# Fitting an antibody Fv to a mixed surface on C2CD3

The site on human C2 domain-containing protein 3 (C2CD3) posed a problem of mixed chemistry. Hydrophobic side chains lay among charged and polar ones across strands, loops and short helices, so a binder had to cover the greasy patches without leaving buried polar groups unpaired.

Target sequence: SSGLLDVGLRYRRSPRTAEGVLAARTVSISVQIIRACGLQAAAKALAEREPALQFSATVGVNASVTTHLSFLPQGEQRRTHPVACSFCPEFSHHVEFTCNLVTQHCSGEACFLAELLEFAEVIFAVYHENTKSASDIISIESCKEYLLGVVKVPTKELLIKRSGITGWY

Starting Fv: VH: QVQLVQPGAEVKKPGTSVKLSCKASGYTFTDYYMHWVRQAPGQGLEWIGQINPSGGWTNYNQKFKGRATLTVDKSTSTAYMELSSLRSEDTAVYYCARVPWGYYLFGAFDIWGQGTLLTVSS VL: DIVMTQSPDSLAMSLGERVTLNCKASQSVSSYVSWYQQKPGQSPKLLIYGASNRATGVPDRFSGSGSATDFTLTISSVQAEDVADYHCQQYNNWPYTFGQGTKLEIK

A model of the two together, with the target as the first chain:
Amino acid sequence: SSGLLDVGLRYRRSPRTAEGVLAARTVSISVQIIRACGLQAAAKALAEREPALQFSATVGVNASVTTHLSFLPQGEQRRTHPVACSFCPEFSHHVEFTCNLVTQHCSGEACFLAELLEFAEVIFAVYHENTKSASDIISIESCKEYLLGVVKVPTKELLIKRSGITGWY
Amino acid sequence: QVQLVQPGAEVKKPGTSVKLSCKASGYTFTDYYMHWVRQAPGQGLEWIGQINPSGGWTNYNQKFKGRATLTVDKSTSTAYMELSSLRSEDTAVYYCARVPWGYYLFGAFDIWGQGTLLTVSS
Amino acid sequence: DIVMTQSPDSLAMSLGERVTLNCKASQSVSSYVSWYQQKPGQSPKLLIYGASNRATGVPDRFSGSGSATDFTLTISSVQAEDVADYHCQQYNNWPYTFGQGTKLEIK
């Protein structure tokens, strides 16, 4: 593959808590986005795909990573700060998703988090952030994120491995 | 080049079921979520649900109370929406739509099918 | 469910006029709002995403602004081809919801 992302995932059942609109019990899913490497090919592909960007693929990318749990809505996604000018960025980023054990009434049936995790994924999207100067007021609104790659990590192993999932993907 | 192709029309009687198709081309089908949205005549747009073609995970608008079922066939790059126990108020144009990747884009529909007009009448 | 309320319901404008369409969310949706143009007999077309970002191929006369609950779509100089229904949509939380639409006509 053209690059790798070093991540860790953990699943912990929280002690009983009295959360507002949440059920009596919650679960914490911890995601670590440690670093990436091997982004040279993705950068070269981006430069070829977006020639108007005039991006130099030899200097590195301004990498950031978004994290999305497939069973959570869009508003719950998380994003690292960008790491400038690197093919091997170090993020050392930690995010935590608090999830309900509350029944979802899909088709009128109860649905536990474990059933969701059986088929779910954590999705990491790696972007180059175009950080062009804002010296021209007209160009300020033209800053865009350019996709470098997507990594999908199935969550079903969290049901089995109490120490979590870690590794390069 | 990227397109979603749907049949133009279906006519069904109340109490029956329909299975609507949406064929994707011009992109890697399993990389993007597929959504379904309907529009009754003269009305606004209404979200039905979503499917991740890679793992098959679905999420539905509760309004459809288990009447809607989303599936995919990866080998033909085709998404399906089955709607059961049809009522006359289900008469609408049904669209499939793709969600692109992007921090602010993820959840917006960048490519829409042309829609299938479902008419439910006796 | 998050209710998206558009205003006005319809309007008629002269060519070259500036048009402002409003969309109000019943609770905060951050900046997760998109706008669609739907010409008669056609499927919707994405204009704006993330409240203020133009989709690829959308003319510069279209712009969006807002955050949290109040959003606007502005057409700086209306053209004949802009006759359409315009819909806002939130995607901050499920279910995704749309406004009822605003119909734009010339004259």

Nothing was measured at the bench, and every structure and outcome came from a computational prediction. Numbering is sequential along each chain, with VH and VL marking the antibody's residues. Each mutant was built on the best design up to that point, called the working design.

## CDR-H2 and its neighbouring loops

With the starting Fv as the baseline, glutamate in place of VH Ser54 and histidine in place of VL Tyr91 lowered predicted affinity. The serine had grazed target Glu121 and Lys152, and the tyrosine had grazed target Gln74 and Gly75. The mutant could not be placed reliably on the target, so repulsion from Glu121 remained only a possible cause. Neither mutation was kept.

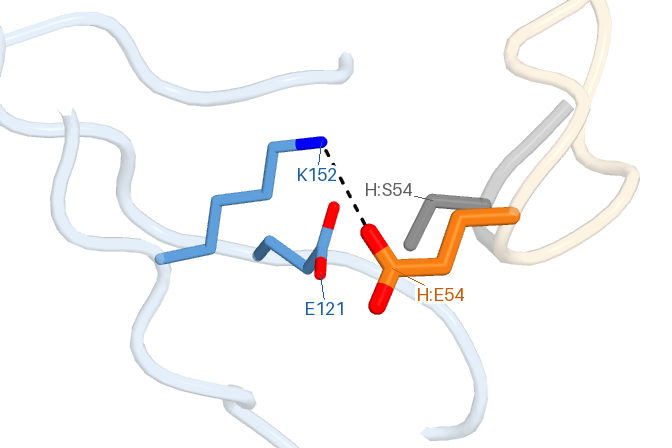
Glutamate in place of VH Ser54 near target Glu121 and Lys152, with the old side chain gray, the new one orange and target residues blue. The close-ups each come from a single predicted structure, whose polar contacts are dashed; the discussion ignores those that don't recur across predictions.

Binding with tyrosine in place of each of VH Gln50, Trp57 and Trp101 was predicted to improve. VH Tyr50 hydrogen-bonded to the backbone of target Ser70, whereas the glutamine had lacked a stable partner. VH Tyr57 stayed against target Phe71 and exchanged Ser70 for Leu116. VH Tyr101 still covered target Ile123 and Val150, left Leu147, and gained packing and a hydrogen bond with Lys152. A ring tipped with a hydroxyl plausibly suited this boundary between hydrophobic and charged surface, although no mutation was isolated. This became the working design.

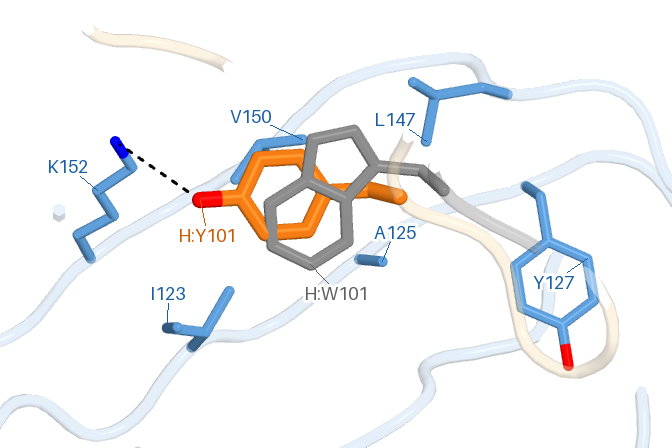
Tyrosine in place of VH Trp101, with target Ile123, Leu147, Val150 and Lys152.

The next mutant had tyrosine in place of VH Asn52, phenylalanine in place of VH Tyr57, methionine in place of VH Asn59 and leucine in place of VL Pro95; against the working design, it was computed as equivalent. VH Tyr52 preserved the hydrogen bond to target Glu121 and added packing against Ser70 and Ile123. VH Phe57 picked up target His105, VH Met59 met Gln104 instead of Cys106, and VL Leu95 found no partner. However, the pose shifted, and VH Tyr50 and Tyr101 lost contacts, perhaps cancelling the gains. The mutant was set aside.

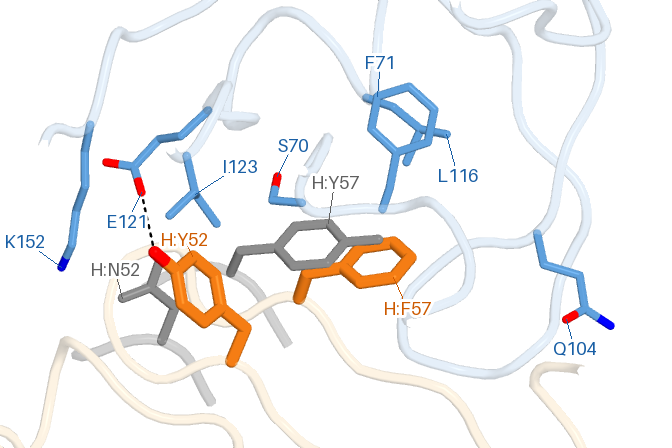
Phenylalanine in place of VH Tyr57 and tyrosine in place of VH Asn52, with target Ser70, Phe71, Leu116, Glu121 and Ile123.

Introduced into the working design, glutamine in place of VH Tyr50, tyrosine in place of VL Trp94 and tryptophan in place of VL Tyr96 produced no net change in predicted binding. Both new VL rings engaged target Gln74, but the smaller ring at VL 94 no longer covered target Phe71 and Leu72. The bond from VH 50 to target Ser70 disappeared, as did CDR-H3 backbone bonds to Gln74. This apparently even trade was not carried forward.

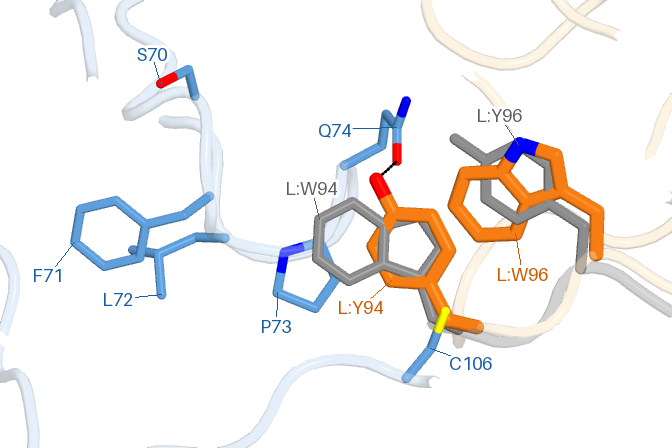
Tyrosine in place of VL Trp94 and tryptophan in place of VL Tyr96, with target Phe71, Leu72, Pro73 and Gln74.

## CDR-H3 and the VL flank

When glutamine in place of VH Tyr50, lysine in place of VH Asn59, glutamine in place of VH Lys65 and methionine in place of VH Tyr103 were applied, the modelled association strengthened. Flexible VH Met103 kept the tyrosine's backbone bonds and its packing against target Thr66, Gln77 and Arg79, and also reached Tyr127. In the framework, VH Gln65 hydrogen-bonded to the backbone of target Ser107, where the lysine had made no lasting contact. These gains may have outweighed the lost bond at VH 50 and the looser contact between VH 59 and target Cys106. All four mutations were kept.

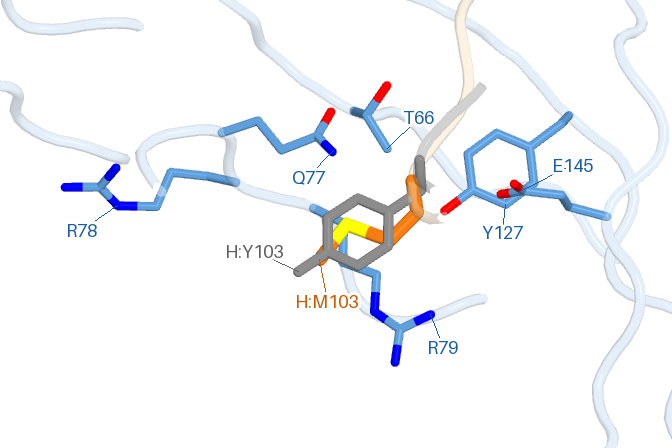
Methionine in place of VH Tyr103, with target Thr66, Gln77, Arg79 and Tyr127.

With this working design as the baseline, arginine in place of VH Leu105 probably lowered predicted affinity. The leucine's backbone had hydrogen-bonded to target Glu145, but the arginine only brushed that residue despite its complementary charge. VH Met103 and Tyr104 also lost their backbone bonds to Glu145, suggesting that the loop's grip on the carboxylate had been disturbed. Leucine stayed.

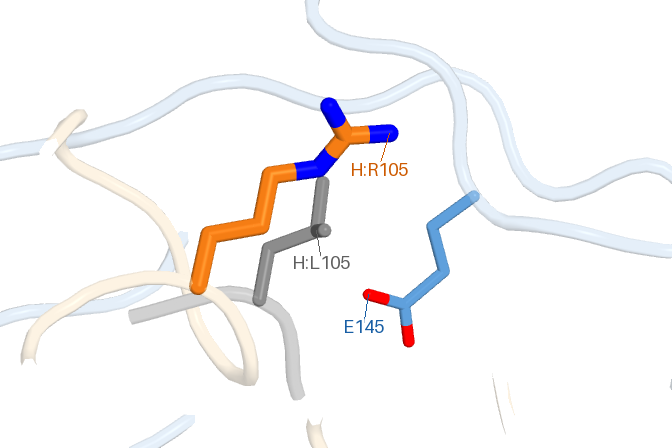
Arginine in place of VH Leu105, with target Glu145.

Predicted binding with threonine in place of VL Ser52 and glutamine in place of VL Asn92 probably worsened. VL 52 lost only a glancing contact with target Ser142, whereas VL 92 lost a backbone-to-backbone hydrogen bond with target Gly75. The latter seemed the likelier cost, though the two were not separated. Both mutations were dropped.

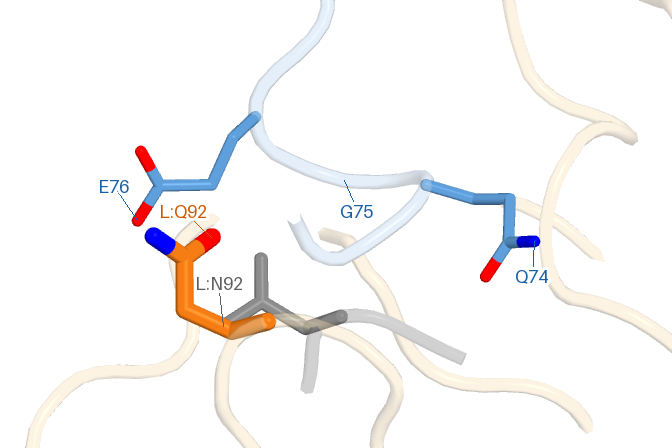
Glutamine in place of VL Asn92, with target Gln74, Gly75 and Glu76.

Another mutant had phenylalanine in place of VH Met103 and histidine in place of VH Tyr104; against the working design, it was computed as better. VH Phe103 lay against the same target residues as the methionine but lost a backbone bond to Gln74, and VH His104 kept the backbone bond to target Glu145. Elsewhere, VH Tyr33 gained a hydrogen bond to target His68. A flat, rigid ring may have fitted target Arg79 and Tyr127 more snugly, but the contacts did not settle the cause. Both mutations were carried forward.

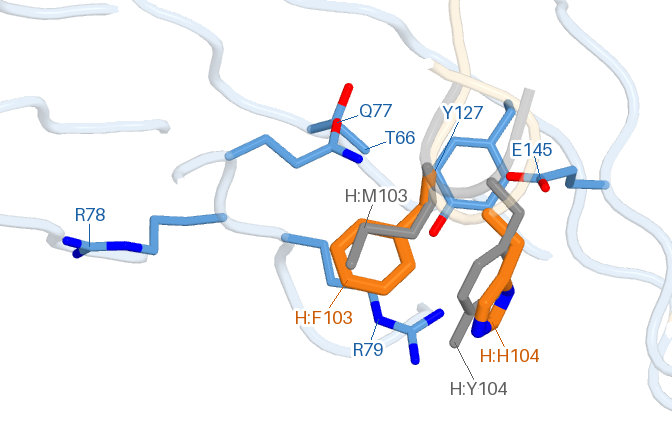
Phenylalanine in place of VH Met103 and histidine in place of VH Tyr104, with target Thr66, Arg79, Tyr127 and Glu145.

Introduced into the working design, arginine in place of VH His104 and tyrosine in place of both VL Asn53 and VL Asn92 produced a slight gain in predicted binding. VH Arg104 formed a salt bridge with target Glu129 while retaining its backbone bond to Glu145. VL Tyr53 turned a faint touch on target Cys143 into packing, and VL Tyr92 rested against target Gly75 with the backbone bond intact. Any of these could have contributed, and all three joined the working design.

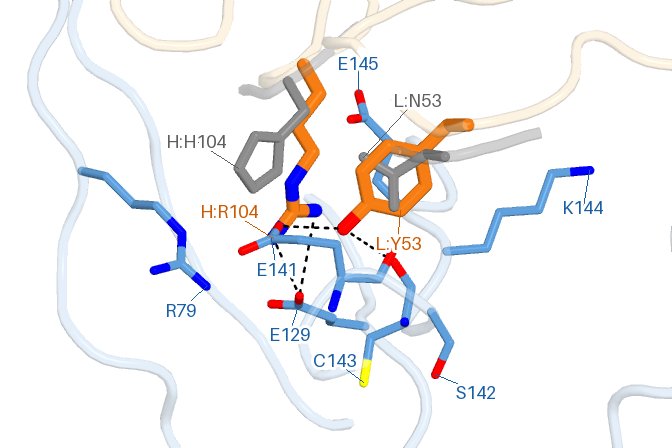
Arginine in place of VH His104 and tyrosine in place of VL Asn53, with target Glu129, Cys143 and Glu145.

## CDR-H1 and the surrounding aromatic positions

When tryptophan in place of both VH Tyr33 and VH Tyr57 was applied along with tyrosine in place of VH Phe103, the modelled association weakened. VH Trp33 lay against target Ser70, giving up the hydrogen bond to His68 and the packing against Ile123. The salt bridge from VH Arg104 to target Glu129 also broke. VH Trp57 and Tyr103 both gained contacts, apparently too little compensation. The mutant was discarded.

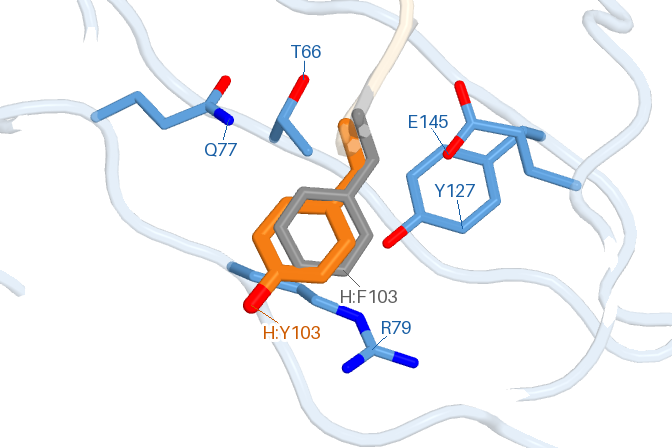
Tyrosine in place of VH Phe103, with target Thr66, Gln77, Arg79 and Tyr127.

With the working design as the baseline, serine in place of VH Tyr33 and arginine in place of VH Leu105 left predicted affinity about level. The serine reached neither target His68 nor Ile123, but this time the arginine formed a salt bridge with target Glu145 and hydrogen-bonded to its backbone. That may have offset the missing ring, and it suggested that the effect of arginine here depended on the surrounding sequence. Neither mutation was kept.

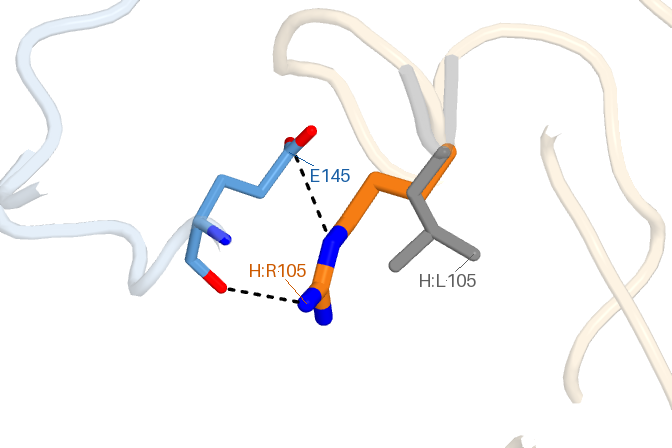
Arginine in place of VH Leu105, with target Glu145.

Binding with tryptophan in place of VH Tyr57, tyrosine in place of VH Phe103 and glutamate in place of VL Thr56 was predicted to hold. VH Trp57 met target Phe119 and Ala120 instead of Ser70 and Phe71, and VH Tyr103 reproduced the phenylalanine's contacts. VL Glu56 turned a marginal contact with target Lys144 into a salt bridge, without net benefit. Since both VH mutations were tolerated here, VH Trp33 became the main suspect in the earlier loss. The working design was unchanged.

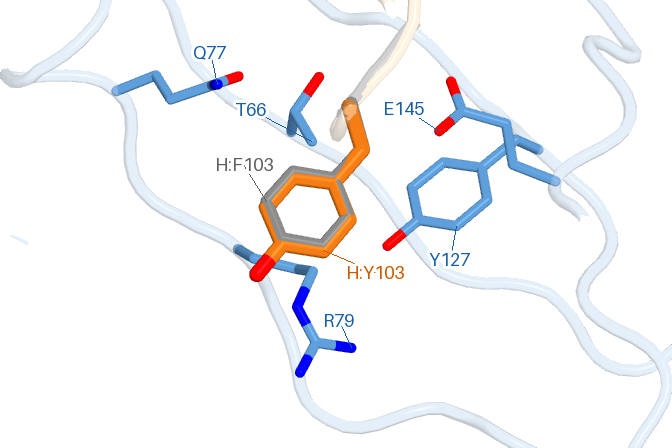
Tyrosine in place of VH Phe103, with target Thr66, Arg79, Tyr127 and Glu145.

A single mutant had histidine in place of VL Tyr96; against the working design, it was computed as equivalent. Either polar ring hydrogen-bonded to target Gln74, which probably explained the tie. Tyrosine stayed.

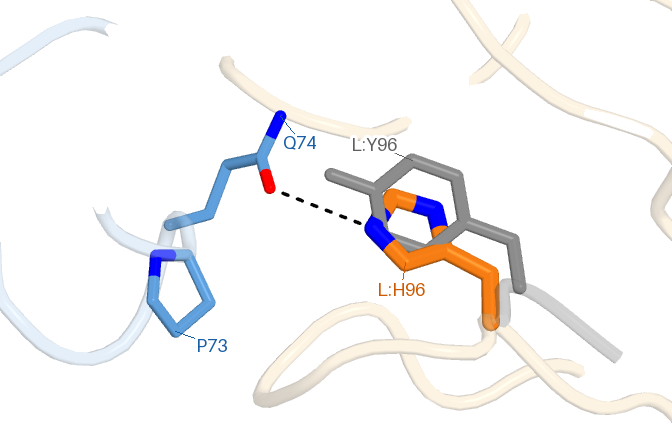
Histidine in place of VL Tyr96, with target Pro73 and Gln74.

Introduced alone into the working design, tryptophan in place of VH Tyr57 produced no net change in predicted binding. The larger ring covered target Ser70 and Phe71 just as the tyrosine had, and it was not adopted.

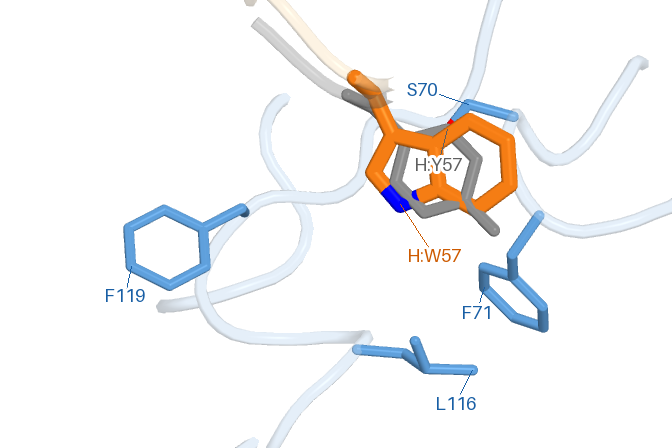
Tryptophan in place of VH Tyr57, with target Ser70, Phe71, Leu116 and Phe119.

## The whole interface

The best design carried VH Tyr57, Lys59, Gln65, Tyr101, Phe103 and Arg104, with VL Tyr53 and Tyr92. It was predicted to bind far better than the starting Fv, and its interface was modelled with confidence.

Final Fv: VH: QVQLVQPGAEVKKPGTSVKLSCKASGYTFTDYYMHWVRQAPGQGLEWIGQINPSGGYTKYNQKFQGRATLTVDKSTSTAYMELSSLRSEDTAVYYCARVPYGFRLFGAFDIWGQGTLLTVSS VL: DIVMTQSPDSLAMSLGERVTLNCKASQSVSSYVSWYQQKPGQSPKLLIYGASYRATGVPDRFSGSGSATDFTLTISSVQAEDVADYHCQQYYNWPYTFGQGTKLEIK

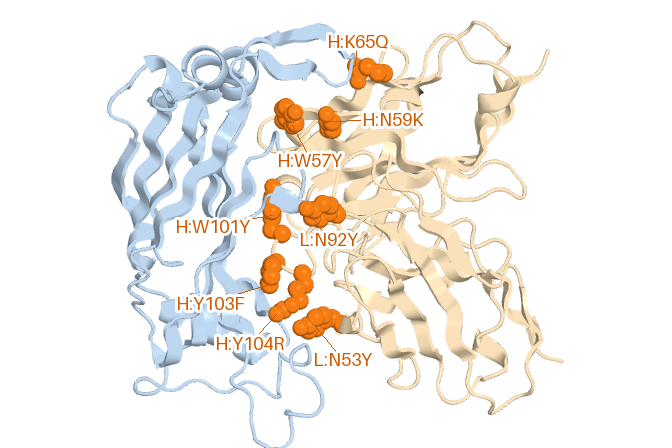
The final complex, with the target pale blue, the binder pale orange and side chains that differ from the start as orange spheres.

The predictions favored an interface centred on CDR-H3. Tyrosine suited VH 101, where target Ile123 and Val150 met Lys152, and a hydrophobic or aromatic residue suited VH 103, against target Thr66, Arg79 and Tyr127. Arginine at VH 104 paired with target Glu129, VH Phe106 covered target His68 and Gln74, and the backbone of VH 103 to 105 held target Glu145.

Around that centre, the favored design placed aromatic rings at VH 57 and VL 94 against the target's Phe71 loop, a hydrogen-bonding ring at VL 96 near target Gln74, and glutamine at VH 65 beside target Ser107. Every gain came from combined mutations, so these individual preferences remained inferences.

The predictions argued tentatively against glutamate at VH 54, tryptophan at VH 33, and changes that broke the backbone bonds to target Glu145 or Gly75 without replacing them. Larger rings and extra salt bridges did not reliably improve predicted binding.